The target was Snaclec 3, from Sistrurus catenatus edwardsii.

Target sequence: DCPSGWSSYEGHCYKPFNEPKNWDDAERFCLEQAKGGHLVSIESSEEADFVAQLVANNVRRGISYIWIGLRVQGEEKQCSTKWSDGSSVNYENWIEALSKTCLGLEQDTNHKWVNIYCGEINPFVCKA

Starting minibinder: SADEEFSRKLILMVVARLPSIEPEELKEAFELKDEAKGYTPEEREQAREEFVAELARRRAAAAQ

The predicted pose of the binder on its target:
Amino acid sequence: DCPSGWSSYEGHCYKPFNEPKNWDDAERFCLEQAKGGHLVSIESSEEADFVAQLVANNVRRGISYIWIGLRVQGEEKQCSTKWSDGSSVNYENWIEALSKTCLGLEQDTNHKWVNIYCGEINPFVCKA
Amino acid sequence: SADEEFSRKLILMVVARLPSIEPEELKEAFELKDEAKGYTPEEREQAREEFVAELARRRAAAAQ
């Protein structure tokens, strides 16, 4: 059974939180709210649909972005900093690419997943 | 798991290069994970690159 105020889906518990936090603070907050809590991971399209619906029902439509539990790190960053011919991205493009490494749902576009600056404060969804 | 890693890497590649992934594209990414079971690491990387290239072609065509 899920704690009061949390929604159950496929053996896990989910709760959106409207108080905005940056990605790192949101992740820490989720751990504090429930044993094994994290920002939501999504491992199937059905789970993605469930989370999108949960957000639609619980987060005000004027909010642009909602954090999810994925961020670009390490190897993936290296792949995104190369041109198709193998040359390195120039300094200015490289800095911009590194500044947007966290993922969120974009409400205006039917919850597509987008890169966002990790320091932005946004509502978020915890999963436990 | 290797399945979680495949999807995670693919989604991150799409979002880094095409700056977003739509719900229908996400469904396709998860279906590719299932198809890629049993692929070698090199074949998985090839499959991810081809997926990203196909999405790029679709978005370019839609913009015309």

Every structure here was computed rather than measured, so each effect on binding is a prediction.

## Mutant 1: P19Y

Carrying P19Y, the design was predicted to bind far more weakly than the starting sequence, which remained the incumbent. Binder P19 sat in the loop after helix 1 and only grazed target W113, V114 and N115. The tyrosine mutant could not be placed reliably on the target. A bulky ring may have been hard for this loop to accommodate.

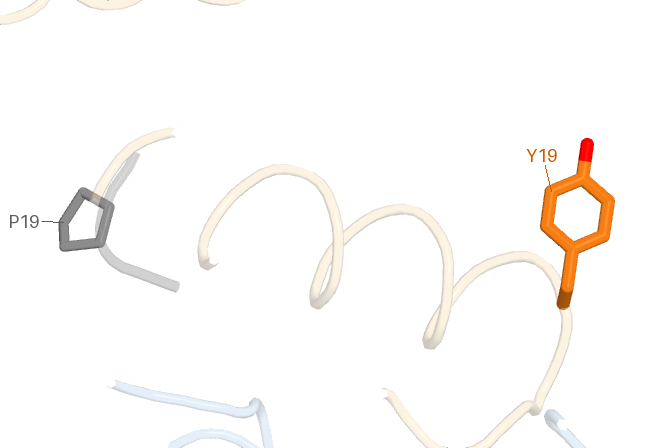
P19Y laid onto the earlier design's pose, with the old side chain gray and the new one orange; target residues, blue in close-ups, are too distant to appear here. Here and below, any dashes link polar atoms that lie close in one sampled model; the text follows the consensus of the predictions, so the two can differ.

## Mutant 2: F30L

Where F30L was made, predicted affinity fell. Binder F30, on helix 2, had rested against the target loop formed by E43, S44 and S45, and with leucine there was no dependable pose. Leucine is still hydrophobic, so the loop probably needed the broad, flat face of a ring.

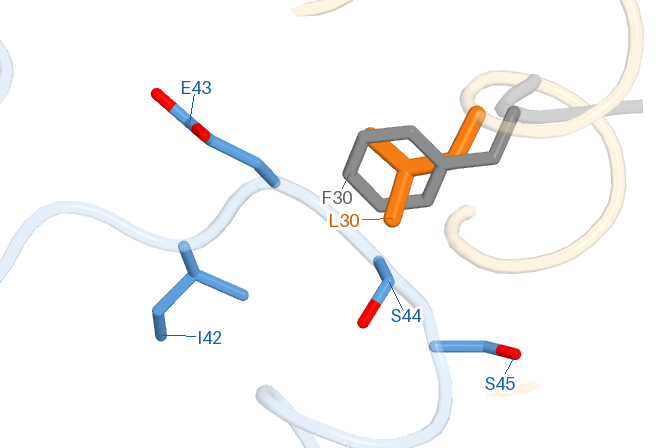
F30L beside target I42, E43, S44 and S45.

## Mutant 3: L26I

The sequence containing L26I was modelled as binding about as tightly as the incumbent, and was not kept. Leucine and isoleucine at this helix 2 position both leaned on target W113. Moving the branch point of an equally sized side chain apparently mattered little to the tryptophan.

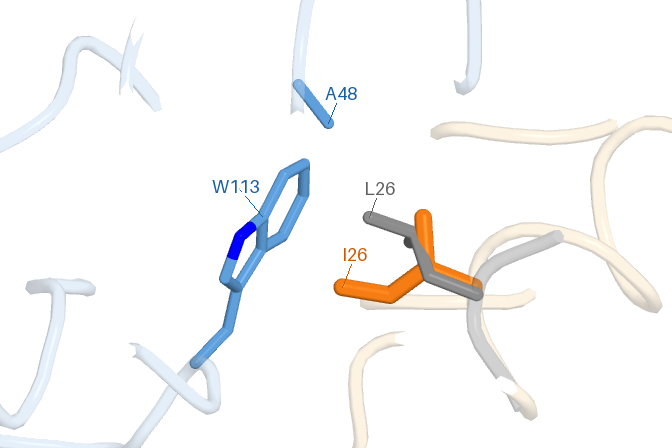
L26I with target A48 and W113.

## Mutant 4: A16L

The model indicated that A16L strengthened the interface, and this mutant became the incumbent. Binder A16, on helix 1, had scarcely reached target S80 and N115, whereas leucine settled against target V72 and S80. The longer side chain probably filled space that a methyl group left open, burying more of the nonpolar valine.

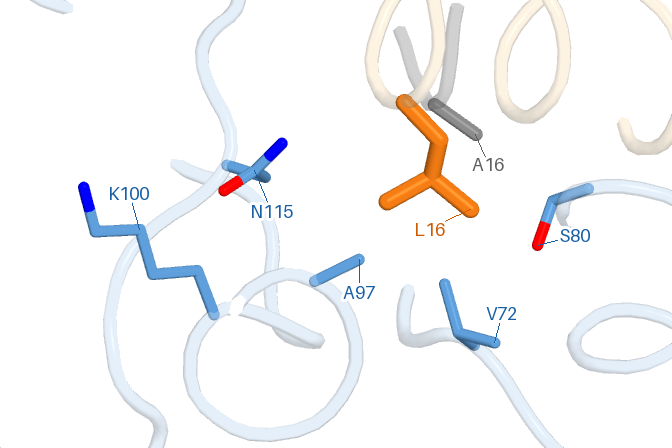
A16L among target V72, S80, A97, K100 and N115.

## Mutant 5: R17E/S20E

Carrying R17E/S20E, the binder was expected to be weaker than the incumbent. Neither residue at position 17, on helix 1, held a steady target contact. In the binder's loop, E20 kept the serine's contact with target K112 and added a salt bridge to it, but also lay near the negative charge of target E106.

Elsewhere, binder E22 formed a salt bridge to K112, and binder P19 gained a main-chain hydrogen bond with target N115, while binder V15 lost its packing there. Repulsion and lost packing may have outweighed the new bonds, though neither replacement was tested alone.

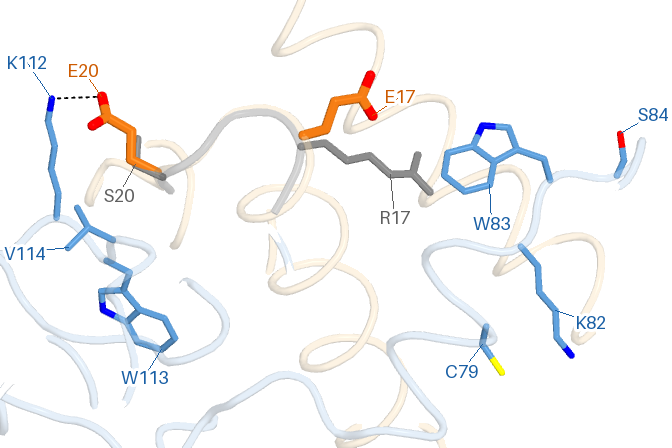
R17E/S20E with target residues including K82, W83, K112 and W113.

## Mutant 6: F30T

Where F30T was made, computed affinity dropped steeply. In the incumbent, binder F30 covered the target stretch from I42 to S45, but the threonine mutant had no trustworthy pose. Small, polar and a poor helix former, threonine presumably replaced even less of the ring's contribution than leucine had.

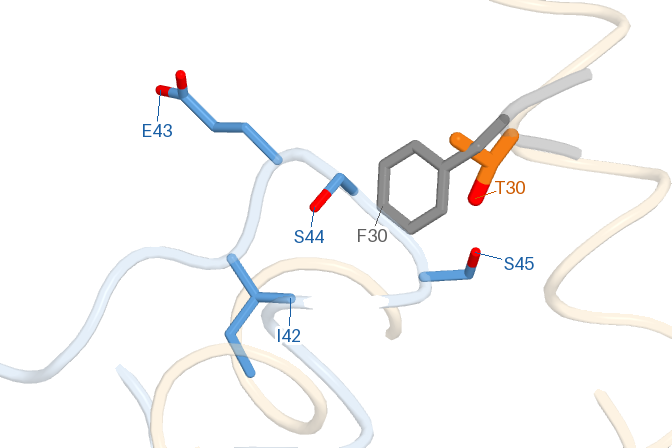
F30T laid onto the earlier design's pose, beside target I42 through S45.

## Mutant 7: V15S/R17H

The sequence containing V15S/R17H was predicted to bind more loosely. Binder V15, on helix 1, had nestled against target L103, V114 and N115; serine offered only a hydrogen bond from its backbone to N115. Binder H17 reached target W83, where arginine had lacked a steady partner.

The pose shifted, adding a hydrogen bond from the backbone of binder L18 to target N115 and a salt bridge from binder E22 to target K112. Lost hydrophobic packing was a plausible cause of the decline, but the two replacements could not be separated.

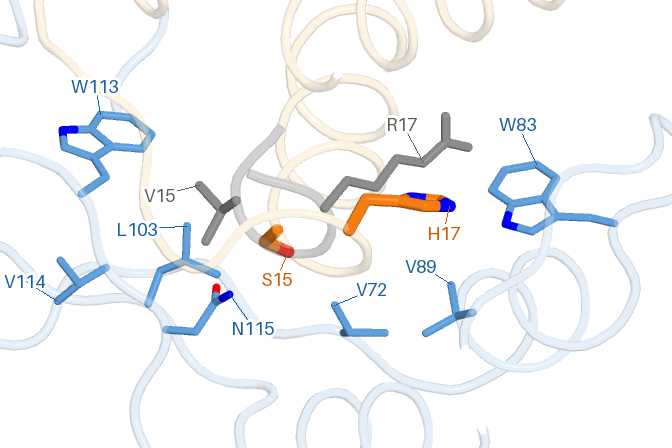
V15S/R17H with target residues including W83, L103, V114 and N115.

## Mutant 8: R8Y

In the model, R8Y weakened the interface. Binder R8, on helix 1, had lain against target L70 and formed a salt bridge with target E76. Tyrosine kept the L70 contact and traded the bridge for packing against target I42 and a hydrogen bond to its backbone. Binder L12 also gained contact with target L103. These additions apparently did not repay the lost charge pairing or the cost of fitting a large ring.

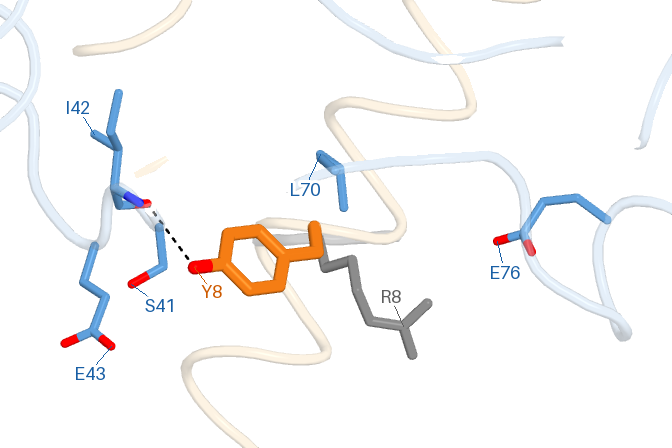
R8Y with target S41, I42, E43, L70 and E76.

## Mutant 9: E4R/F30E

Carrying E4R/F30E, the binder was predicted to be far weaker, and no reliable pose emerged. Binder E4, on helix 1, had sat against the like-charged target E43, so arginine might have eased a repulsion. F30E, however, removed the ring from the target's I42 to S45 loop and put an acid near that same E43. The earlier losses at position 30 made it the likelier culprit, leaving the effect of E4R unknown.

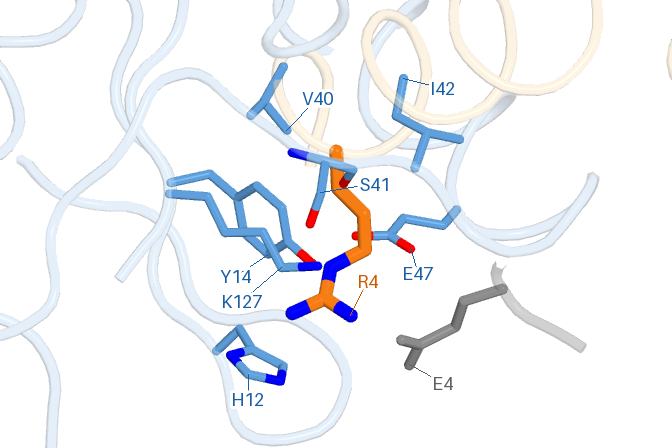
E4R laid onto the earlier design's pose, with target residues including V40, S41, I42 and E47.

## Mutant 10: V15R

Where V15R was made, predicted affinity fell sharply. The binder's valine had fitted against target L103, V114 and N115, and the arginine mutant found no convincing placement. A long, charged side chain probably could not be buried in a site suited to a compact nonpolar one.

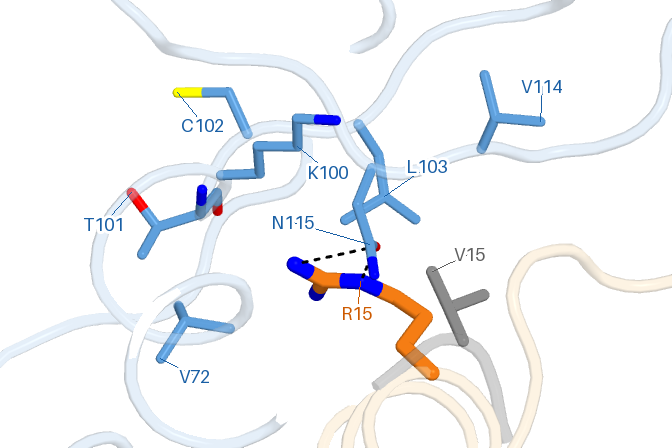
V15R with target residues including V72, L103, V114 and N115.

## Mutant 11: I11V

The sequence containing I11V was computed to bind more loosely. On helix 1 of the binder, valine touched target L70 and W113 just as isoleucine had, so the contacts alone did not explain the loss. Being one carbon smaller, it may have filled the space less snugly.

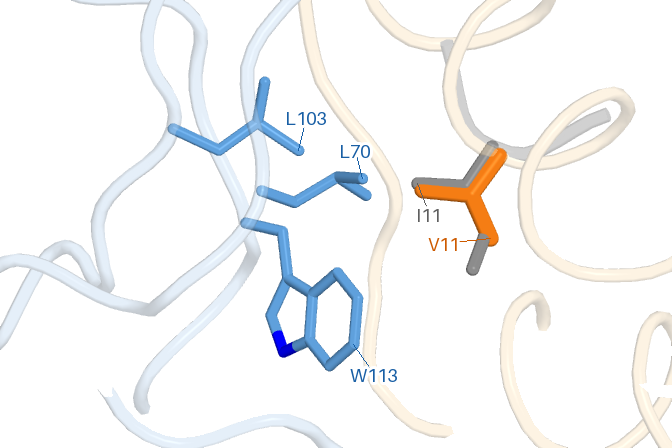
I11V with target L70, L103 and W113.

## Mutant 12: P19G

The model indicated that P19G greatly strengthened the interface, and it joined A16L in the incumbent. Glycine, like proline, only brushed target W113, V114 and N115, so local contacts did not account for the gain. Farther away, binder L12 picked up target R71 and L103. Glycine allows backbone angles closed to proline and tyrosine, and a freer loop may have let helix 1 seat more closely.

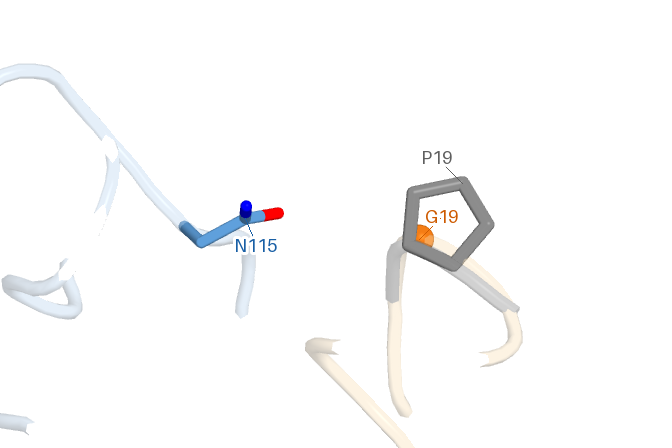
P19G beside target N115.

## Mutant 13: E4L/L12D

Carrying E4L/L12D, the design was expected to bind far more weakly, and its position on the target was uncertain. E4L removed a negative charge beside target E43. L12D put one in place of the helix 1 leucine that had been surrounded by target L70, R71, V72, E76 and L103. Burying aspartate among hydrophobic residues and beside a glutamate was the likelier problem, although neither replacement was isolated.

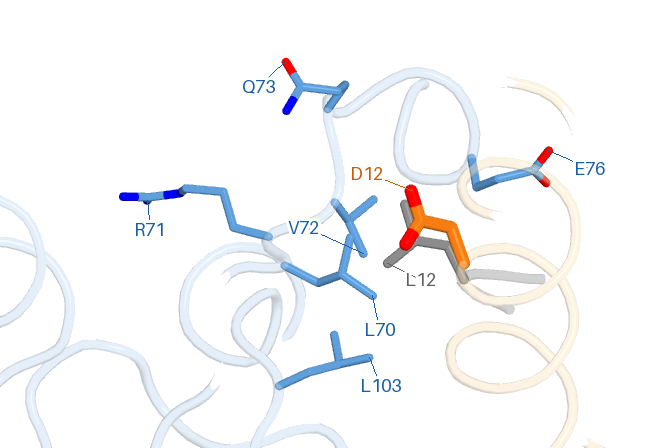
L12D with target L70, R71, V72, Q73, E76 and L103.

## Mutant 14: F30Y

Where F30Y was made, predicted affinity was roughly preserved, and the incumbent kept F30. Tyrosine still lay across target E43, S44 and S45, and exchanged packing against target I42 for a hydrogen bond to its backbone. This supported the idea that the ring mattered most, with the hydroxyl bringing no clear benefit.

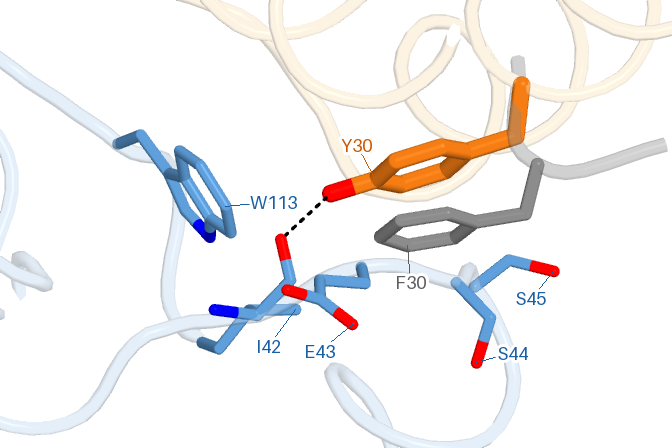
F30Y with target I42 through S45 and W113.

## Mutant 15: R8H/K33R

The sequence containing R8H/K33R was modelled as binding more tightly, and both replacements were carried forward. Binder H8 gave up the salt bridge to target E76, kept target L70, and gained packing and a hydrogen bond with target E43. On helix 2, binder R33 hydrogen-bonded to the backbone of E43, as lysine had.

Binder E5 no longer lay near the like charge of target E76, and binder R17 came to rest on target S80, although binder F30 lost target I42. The salt bridge was evidently dispensable in this setting. Histidine may have fitted better than the larger tyrosine, but the credit belonged to the pair.

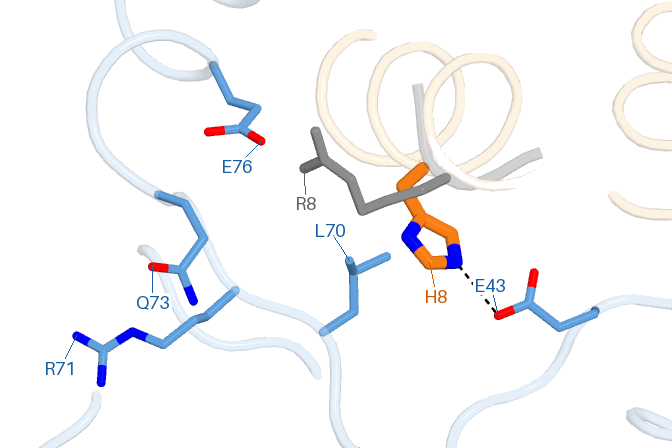
R8H with target E43, L70, R71, Q73 and E76.

## Mutant 16: L12Q

In the model, L12Q severely weakened the interface. Glutamine still touched target L70, R71 and V72 and added a hydrogen bond to the R71 backbone, but lost target E76 and L103. Binder L16 also came away from target N115, and binder R17 lost its packing and hydrogen bond at target S80. As with aspartate, a polar group seemed a poor substitute for leucine in this largely hydrophobic site.

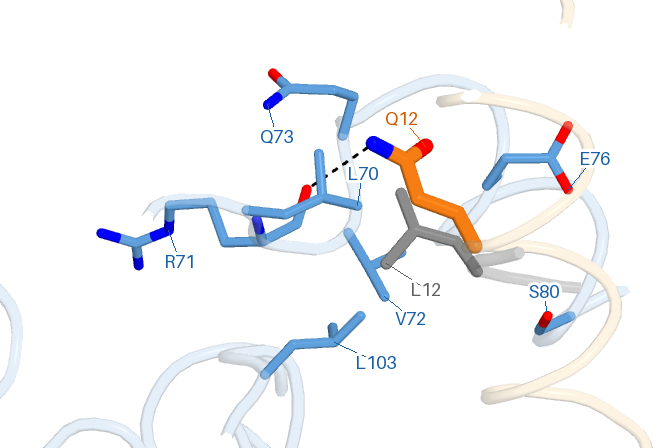
L12Q with target residues including L70, R71, V72, E76 and L103.

## Mutant 17: L26W

Carrying L26W, the binder was predicted to be far weaker than the incumbent. Leucine had touched only target W113, while tryptophan also reached target S45, A48, H111 and K112. Binder R17 meanwhile lost its packing against target S80. The wider reach may have reflected crowding, with the indole wedged into room enough for leucine or isoleucine.

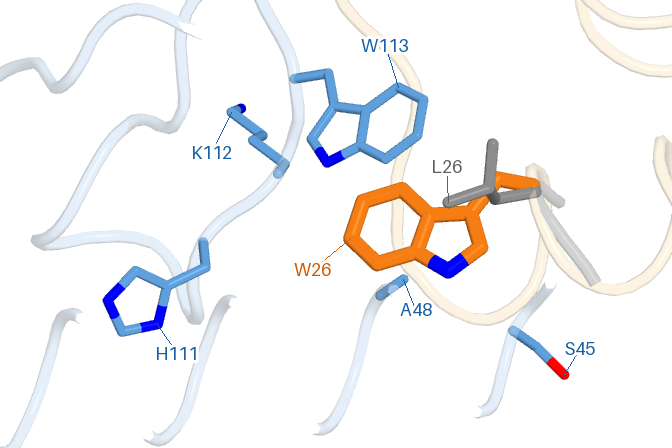
L26W with target S45, A48, H111, K112 and W113.

## The best design

The top-ranked variant was mutant 15, which carried R8H/A16L/P19G/K33R relative to the start and was predicted to bind far better than it, with a confidently modelled interface.

Final sequence: SADEEFSHKLILMVVLRLGSIEPEELKEAFELRDEAKGYTPEEREQAREEFVAELARRRAAAAQ

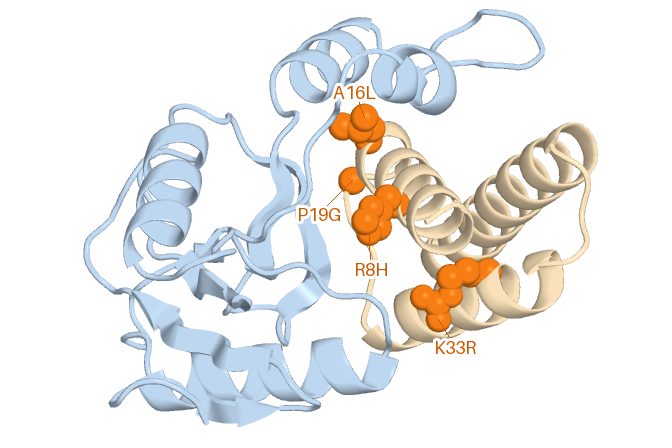
The whole final complex, with the target pale blue, the binder pale orange and the side chains that differ from the start as orange spheres.

## What the target wanted

The predictions favored an aliphatic face on binder helix 1, set against target L70, V72, L103 and W113 through N115. That meant isoleucine at 11, leucine at 12 and 16, and a compact valine at 15. Mutants with polar or charged residues at 12 or 15 all ranked lower, as did shorter side chains at 11 and 16.

In the binder's loop they favored glycine at 19 over proline or tyrosine, close to where I21 paired its backbone with that of target W113. On helix 2 they preferred a medium aliphatic residue at 26, against W113, and phenylalanine or tyrosine at 30, across target E43 to S45. Binder H8 and R33, both hydrogen-bonded to E43, were favored as a pair.

The predictions argued against excess bulk at 19 or 26, against losing the ring at 30, and against trading well-fitted hydrophobic packing for extra hydrogen bonds or salt bridges.